A phenylalanine on one strand of the target, a dirigent protein from Populus, offers a broad aromatic face at a site made of strands and the loops around them. The binder is a nanobody, numbered sequentially along its chain rather than by an antibody scheme. Every structure here is modelled, and every effect comes from comparing predictions, not from measurement.

Target: MAQPLHHYVLPLLLLALSFKATSTSTHNSHGLKSLHFTLYQQEAINKTVYLIVKGVTGPDVSPSASPFGSLFVNQDLLTISPNSSSKVVGVAEGVAITSSLDGLTNIVMEKITLELKHYKGSVSVLGTAHNIEVFDLPVVGGTGDFMFVQGYIKPSLVTFENPNIVYKIEFHLYWPSYVANHFSHSDRSSTLNGV

Starting nanobody: QVQLQESGGGLVQAGGSLRVSCAASGRNSSRYFMAWFRQAPGKEREFLAAMIRDDITGYGDSVRGRFTISRDYAKNSVDLQLDGLRPEDTAVYYCAASLSFFRLIANGEAAYWGQGTQVTVSS

Predicted starting complex, target first:
Amino acid sequence: MAQPLHHYVLPLLLLALSFKATSTSTHNSHGLKSLHFTLYQQEAINKTVYLIVKGVTGPDVSPSASPFGSLFVNQDLLTISPNSSSKVVGVAEGVAITSSLDGLTNIVMEKITLELKHYKGSVSVLGTAHNIEVFDLPVVGGTGDFMFVQGYIKPSLVTFENPNIVYKIEFHLYWPSYVANHFSHSDRSSTLNGV
Amino acid sequence: QVQLQESGGGLVQAGGSLRVSCAASGRNSSRYFMAWFRQAPGKEREFLAAMIRDDITGYGDSVRGRFTISRDYAKNSVDLQLDGLRPEDTAVYYCAASLSFFRLIANGEAAYWGQGTQVTVSS
């Protein structure tokens, strides 16, 4: 019995959502600022992403998975559409290490530098990517216009045309209420469609 | 514990078409990423196509637009439709399975390989 592979990704990614970020930077009824948008990560096997440490092998380690302890490094451009020639608005720089003995999960750390129309700075994530299951990567902080940011990103695979891989990256960014009054009062709204 | 069996190779004239199939069997075979490669005499093994999901597939540059990877649920196989065949497509075609998509695509590293099926394209 064969199953379609719905959610398989390289160390970073998985399936899922398209959405144009129709939400703007808003203050909900509790004064929370949020920002939602989607970008596309352009990755090229053995050009922008490399396996630099092979993992371990042995009788108790899955021989066919990304072996336990495999280390990947990447520096990928972010574009406003899946088309690799569309406008570049950021760079994702990261590492992933296969952290489960069955080879299916990876700890990911990534800094995403962004130069959007109204926002410049970086967003950093630290979390777990699953080769098969859907996952989110928590935002652990940011710099510049993203100072004190929280939230998550949701990566998913869009296309693969060797050596090129395109991931959709949904950003779901939130600031704590204590931050809403210290930040940029001049910019209360942003949509990715205007990037 | 995964076994891969290719079938469907043969002799075909230039411009012709052929369909090769890869049946995967064994415990947990559905967890594996599947890909097709080929190797011509004296050449390194070349990536042709991979299927991540039924709706996400990718191709090597030399075959994009001519080859199509798909799943055949009736046969429990991952198939590669070879269209517009040229004499330089003559090779042994191999099916491969891995739990690591990156290693499979980037390095041609797989836990399991089929024995291969010969495709010969005459001019």
């Amino acid at each position: 019995m064969a199953q379609p592979l719905h959610h398989y990704v390289l160390p970073l990614l998985l399936l899922a959502l398209s959405f144009k970020a129709t939400s703007t930077s808003t203050h909900n009824s509790h004064g929370l600022k949020s920002l939602h948008f989607t970008l596309y990560q352009q990755e090229a096997i053995n050009k922008t992403v490399y396996l630099i440490v092979k993992g371990v092998t042995g009788p108790d380690v899955s021989p066919s998975a990304s072996p336990f302890g495999s280390l990947f490094v990447n520096q990928d451009l972010l574009t406003i559409s899946p088309n690799s020639s569309s406008k570049v608005v950021g760079v994702a720089e990261g590492v992933a290490i296969t952290s489960s003995l069955d080879g299916l999960t990876n700890i990911v750390m990534e800094k995403i530098t962004l130069e959007l129309k109204h926002y410049k700075g970086s967003v950093s994530v630290l979390g777990t990517a699953h080769n098969i299951e859907v996952f989110d990567l928590p935002v652990v902080g940011g710099t510049g216009d993203f100072m004190f940011v929280q939230g998550y990103i949701k990566p998913s695979l869009v296309t693969f045309e060797n050596p090129n891989i395109v991931y959709k990256i949904e950003f779901h960014l939130y600031w704590p209420s204590y931050v809403a009054n210290h930040f940029s009062h001049s910019d209360r709204s942003s949509t990715l469609n205007g990037v | 514990q995964v076994q891969l069996q290719e079938s469907g190779g043969g002799l075909v004239q230039a411009g012709g078409s052929l369909r090769v199939s890869c049946a995967a069997s064994g415990r947990n075979s559905s967890r594996y990423f599947m890909a097709w490669f080929r190797q011509a005499p004296g050449k390194e093994r070349e990536f042709l196509a991979a299927m991540i999901r039924d709706d996400i597939t990718g191709y090597g540059d030399s075959v994009r637009g001519r080859f199509t990877i798909s799943r055949d649920y009736a046969k429990n196989s991952v198939d590669l439709q070879l269209d517009g065949l040229r004499p330089e497509d003559t090779a042994v075609y191999y099916c491969a399975a891995s739990l690591s998509f990156f290693r499979l695509i980037a390095n041609g590293e797989a836990a399991y390989w089929g024995q291969g099926t010969q495709v010969t394209v005459s001019s």

That phenylalanine is the target's F160, met at the outset by the binder's F47, F101 and I105. The binder's CDR3 loop supplies most of the contacts, also reaching the target's I45, F72 and the loop around S64. Substitutions are always in the binder, and each variant is compared with the working design, the best so far.

Suppose someone swapped in R53N. Would that be an upgrade for predicted binding? No, more of a wash. Neither side chain at this CDR2 position holds a steady contact with the target, and although the pose shifts, the starting sequence remains the working design.

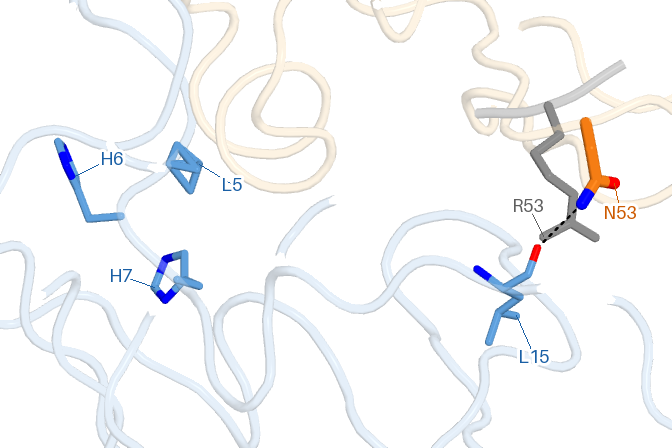
R53N near the target's L5, H6, H7 and L15, with the old side chain gray, the new one orange and target residues blue. Only one of the repeated predictions is pictured each time, with dashes for its possible hydrogen bonds; a bond that most other predictions lack is treated as absent in the text.

Is complex formation predicted to be favoured or disfavoured by S30A+I105K? Strongly disfavoured. S30 in CDR1 has no stable contact to lose, whereas I105 in CDR3 rests against the target's I45 and F160. The variant cannot be placed reliably. A charge on that hydrophobic patch is the likelier cause, though neither substitution is tested alone.

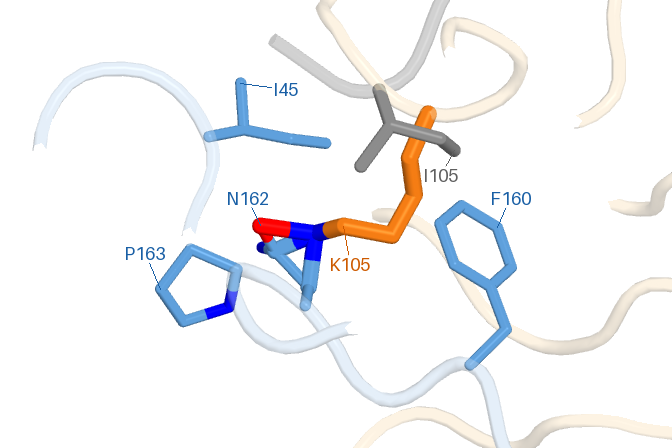
I105K with the target's I45, F160 and N162.

Does L99Q improve predicted recognition of the target? No, recognition is about the same. In CDR3, L99 lies against the target's S64 and A65 and shares a backbone hydrogen bond with S64. Glutamine keeps these in a shifted pose, adds hydrogen bonds to S64 and the N131 site, and reaches L104 and I132. The extra contacts bring no clear gain, so leucine stays.

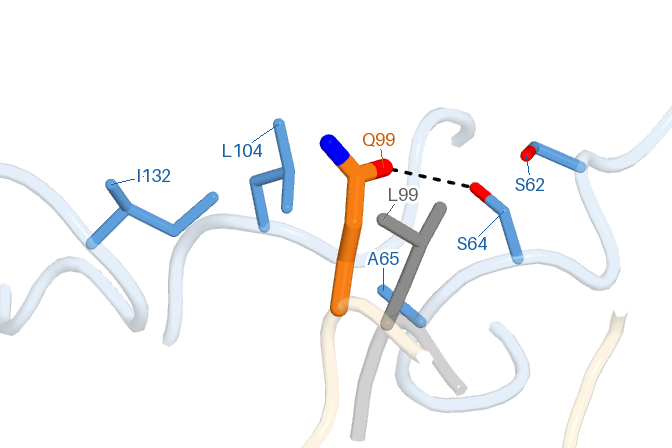
L99Q with the target's S64, A65, L104 and I132.

Does F101L+E109D weaken the modelled interaction? No, it tightens, and this becomes the working design. Both positions are in CDR3. F101 lay against the target's F160, while the smaller leucine only grazes L157 and I165. The shorter aspartate gives up E109's salt bridge to the target's K54. As the pose shifts, the binder's I52 gains F160 and its S100 leaves S66. These contacts do not readily explain the gain.

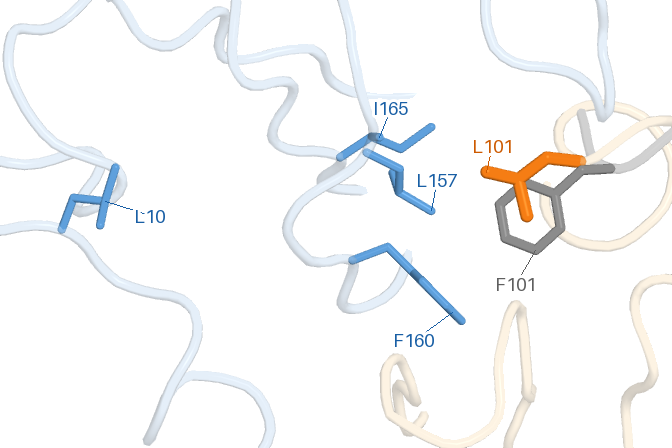
F101L with the target's L157, F160 and I165.

Would swapping in I52K+D55L upgrade predicted binding? No, it is a large downgrade, with no dependable pose. In CDR2, I52 covers the target's L157 and F160, while D55 has no lasting contact. Lysine probably suits that nonpolar surface poorly, but D55L may share the blame.

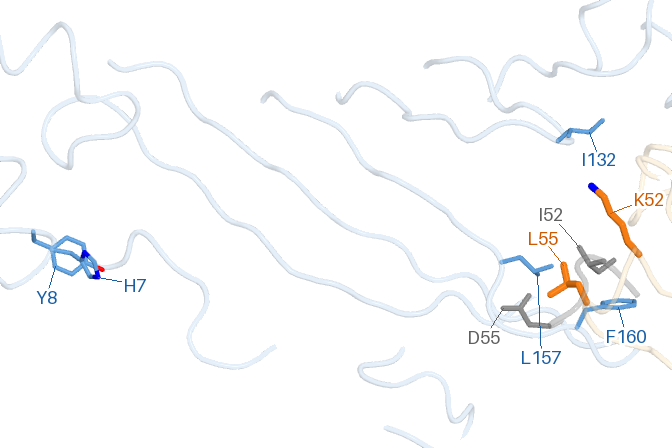
I52K+D55L with the target's I132, L157 and F160.

Is the modelled complex favoured or disfavoured by Y112K? Disfavoured. In the working design, Y112 at the end of CDR3 leans on the target's S64, and lysine finds no steady partner. The flat ring seems to support this loop in a way a flexible, charged chain does not.

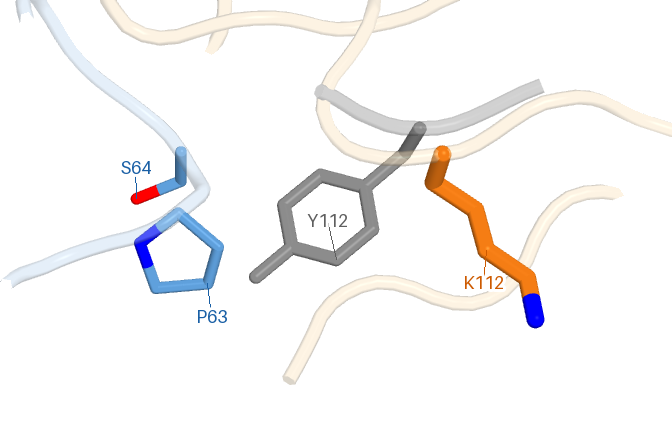
Y112K with the target's P63 and S64.

Does I105L confer better predicted recognition? Yes, recognition improves, and the substitution is carried forward. Isoleucine touches the target's I45, F160 and N162, while leucine keeps I45 and F160. Elsewhere the binder's F102 gains Y50, A111 gains P63, and Y112 hydrogen-bonds to S64. Moving the side chain's branch point while staying hydrophobic may let CDR3 settle more closely.

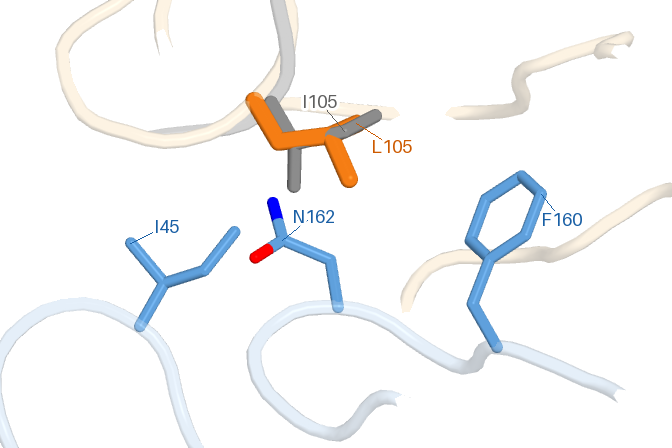
I105L with the target's I45, F160 and N162.

Does L99F+S100K+F102R weaken the predicted interaction? No, it tightens, and all three CDR3 substitutions join the working design. In a shifted pose, F99 gives up leucine's hold on the target's S64 and A65 and spreads over S66, G103, L104, N131 and I132. Where S100 touched A65 and hydrogen-bonded to S66, the longer lysine runs along S66 and F72 to hydrogen-bond with T98 and N106.

F102 sat among the target's I45, V49, Y50, L51 and F72. Arginine keeps V49 and F72 and adds a salt bridge to E43. The binder's Y59 also gains a backbone hydrogen bond with N162, while its Y32 loses S64. Long side chains with charged tips plausibly suit this mixed surface, but no single substitution can take the credit.

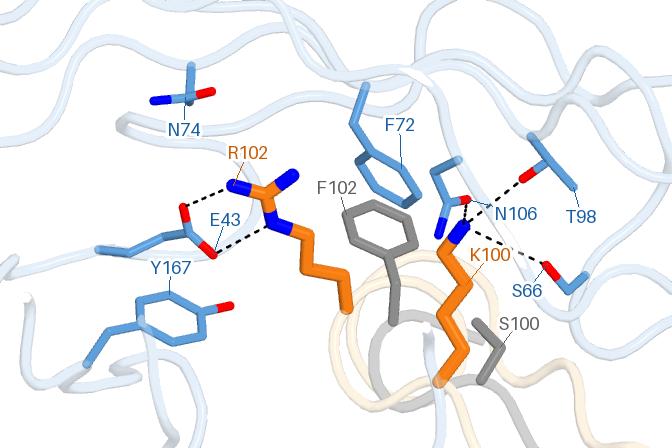
F102R and S100K with the target's E43, F72, T98 and N106.

Suppose R53G+S98Y+R102L went in. Would predicted binding be upgraded? No, sharply downgraded. Position 53 still has no steady contact, and tyrosine loses the light touch of CDR3's S98 on the target's A65. Leucine cannot pair with E43 and lies instead by L157, F160 and I165 as the pose moves. The binder's K100 and Y59 lose their bonds to N106 and N162. The missing salt bridge may be only part of the cost.

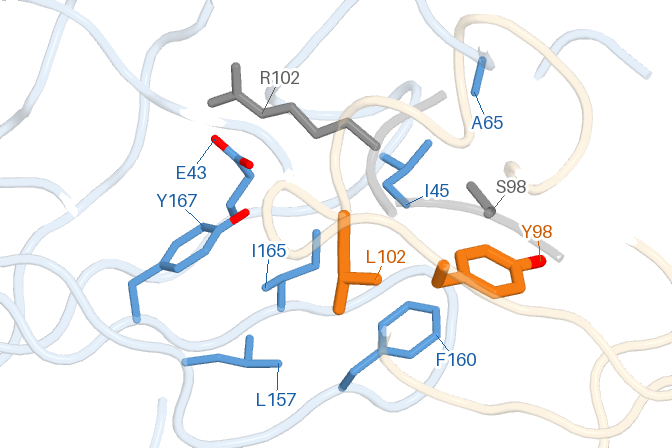
R102L and S98Y with the target's E43, A65, L157 and F160.

Is complex formation expected to be favoured or disfavoured by R102H+R103Y? Heavily disfavoured. Histidine hydrogen-bonds to the target's E43 and Y167, but the salt bridge is gone. In CDR3, R103 hydrogen-bonds to S70 and the backbone of K54, whereas tyrosine only rests against that region, including P67 and F72. The rings make plenty of contact, which apparently cannot replace the arginines' polar links.

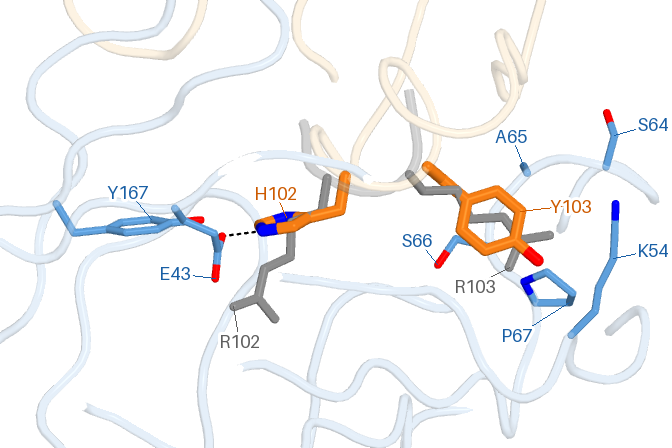
R102H+R103Y with the target's E43, K54, P67 and Y167.

Does A50I+R53M improve modelled recognition? No, recognition worsens greatly. In CDR2, alanine and isoleucine at 50 both touch the target's F160, and position 53 remains unengaged. However, the binder's L101 loses F160 and Y59 loses its bond to N162, even as L105 gains F160. The bulkier isoleucine may crowd its neighbours, though R53M cannot be excluded.

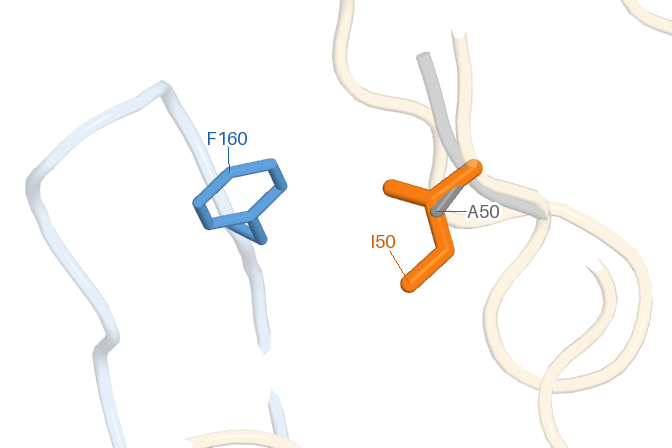
A50I with the target's F160.

Does G58V+L101M weaken the computed interaction? Yes, severely, and no trustworthy pose emerges. G58 in CDR2 skims the target's F160 and E161, where valine may not fit. L101 by now nestles against L157, F160 and I165, and methionine could disturb that packing. Either might be responsible.

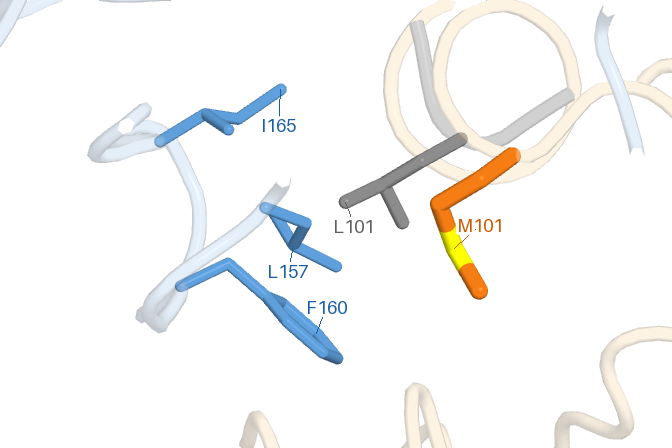
L101M laid onto the earlier design's pose, with the target's L157, F160 and I165.

Would A110G be an upgrade for predicted binding? No, roughly a wash, so alanine stays. The backbone of A110 in CDR3 hydrogen-bonds to the target's S64, while glycine only brushes A65, S66 and P67. New contacts from the binder's Y32 and S98 to A65 may offset that and other losses.

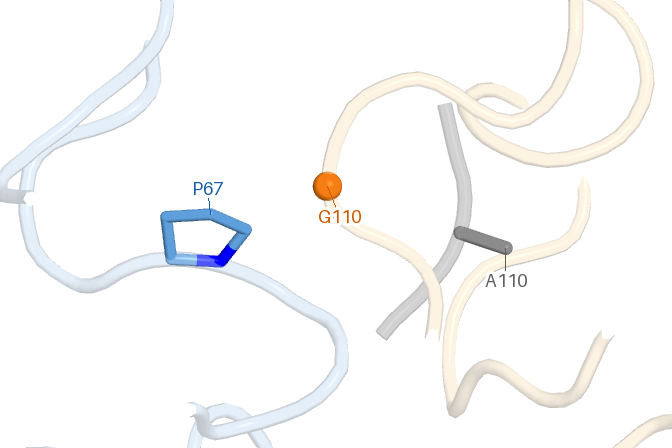
A110G with the target's P67, the old binder laid onto the new pose.

Is the predicted complex favoured or disfavoured by R103V? Disfavoured. Valine keeps only the target's F72, losing A65, P67 and the hydrogen bonds to S70 and the K54 backbone. This lone substitution shows that R103 contributes, probably through its reach and polar tip.

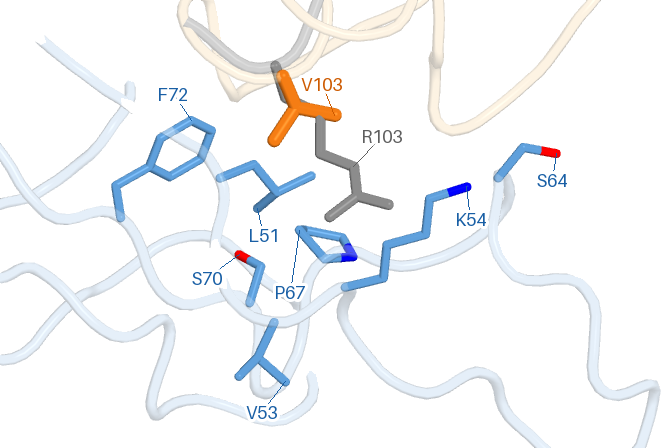
R103V with the target's K54, P67, S70 and F72.

Does S98R+R102F+L105V improve predicted recognition? No, recognition falls steeply, and the binder's position becomes uncertain. The variant puts a large charged residue beside the target's A65, removes the partner of E43, and shortens the side chain touching I45, N162 and I165. Phenylalanine served at 102 in earlier designs, so its effect may depend on its neighbours, and the causes cannot be separated.

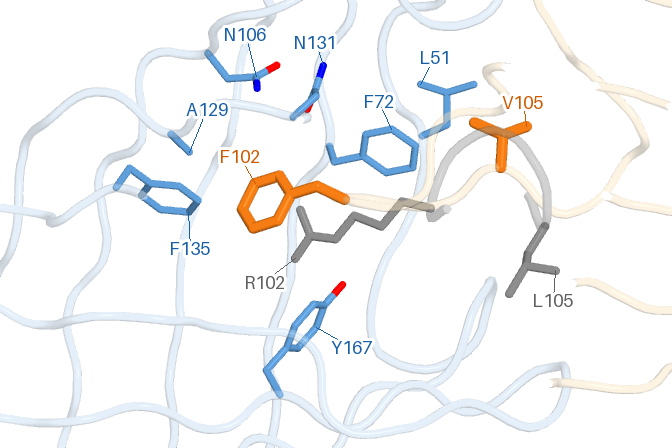
R102F and L105V laid onto the earlier design's pose, with the target's L51, F72, N106 and Y167.

Does R102Y+R103W weaken the modelled interaction? Yes, by a wide margin. Y102 contacts the target's I45, L51 and F72 and hydrogen-bonds to N46, but leaves E43. W103 lies against L51, K54, A65 and F72 without arginine's hydrogen bonds. The binder's F47 and Y59 also lose N162. Again, aromatic bulk seems a poor substitute for the two arginines.

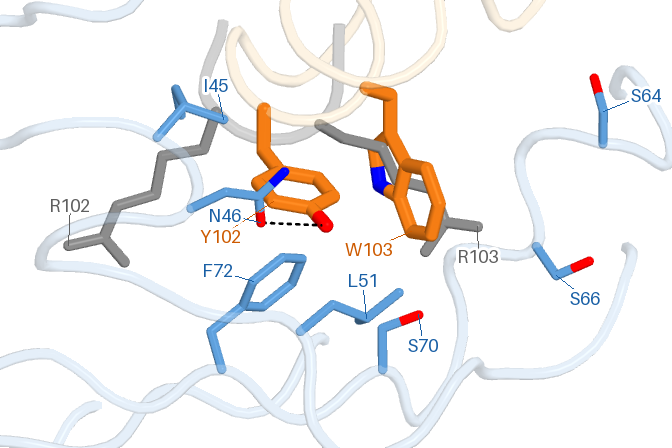
R102Y+R103W with the target's I45, N46, L51, S70 and F72.

The best design overall carries L99F+S100K+L101 in place of the original L99, S100 and F101, together with F102R+I105L+E109D. It is predicted to bind far better than the start, with a confidently modelled interface.

Final nanobody: QVQLQESGGGLVQAGGSLRVSCAASGRNSSRYFMAWFRQAPGKEREFLAAMIRDDITGYGDSVRGRFTISRDYAKNSVDLQLDGLRPEDTAVYYCAASFKLRRLLANGDAAYWGQGTQVTVSS

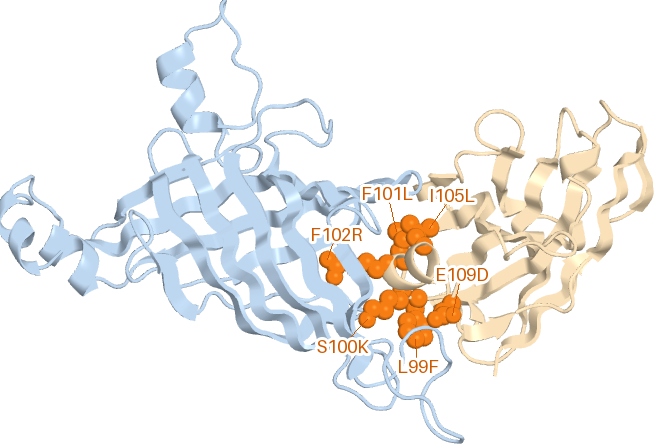
The whole final complex, with the target pale blue, the binder pale orange and side chains that differ from the start as orange spheres.

The predictions favour a binder that covers the target's L157, F160, I165 and I45 with medium-sized hydrophobic side chains: I52, I56, L101 and L105. Small residues at binder positions 50 and 58 appear to leave room around F160, and lysine at 52 or 105 occurs only in much poorer variants.

Around the target's F72, they favour long, positively charged side chains with polar partners within reach: K100 for T98 and N106, R102 for E43, and R103 for S70 and the K54 backbone. The binder's F99 supplies a ring beside L104 and I132. Replacing both arginines with aromatics, shortening 103 to valine and putting lysine at 112 are all best avoided. Much of this rests on combined substitutions, so the evidence for single positions is firmest for L105, R103 and Y112.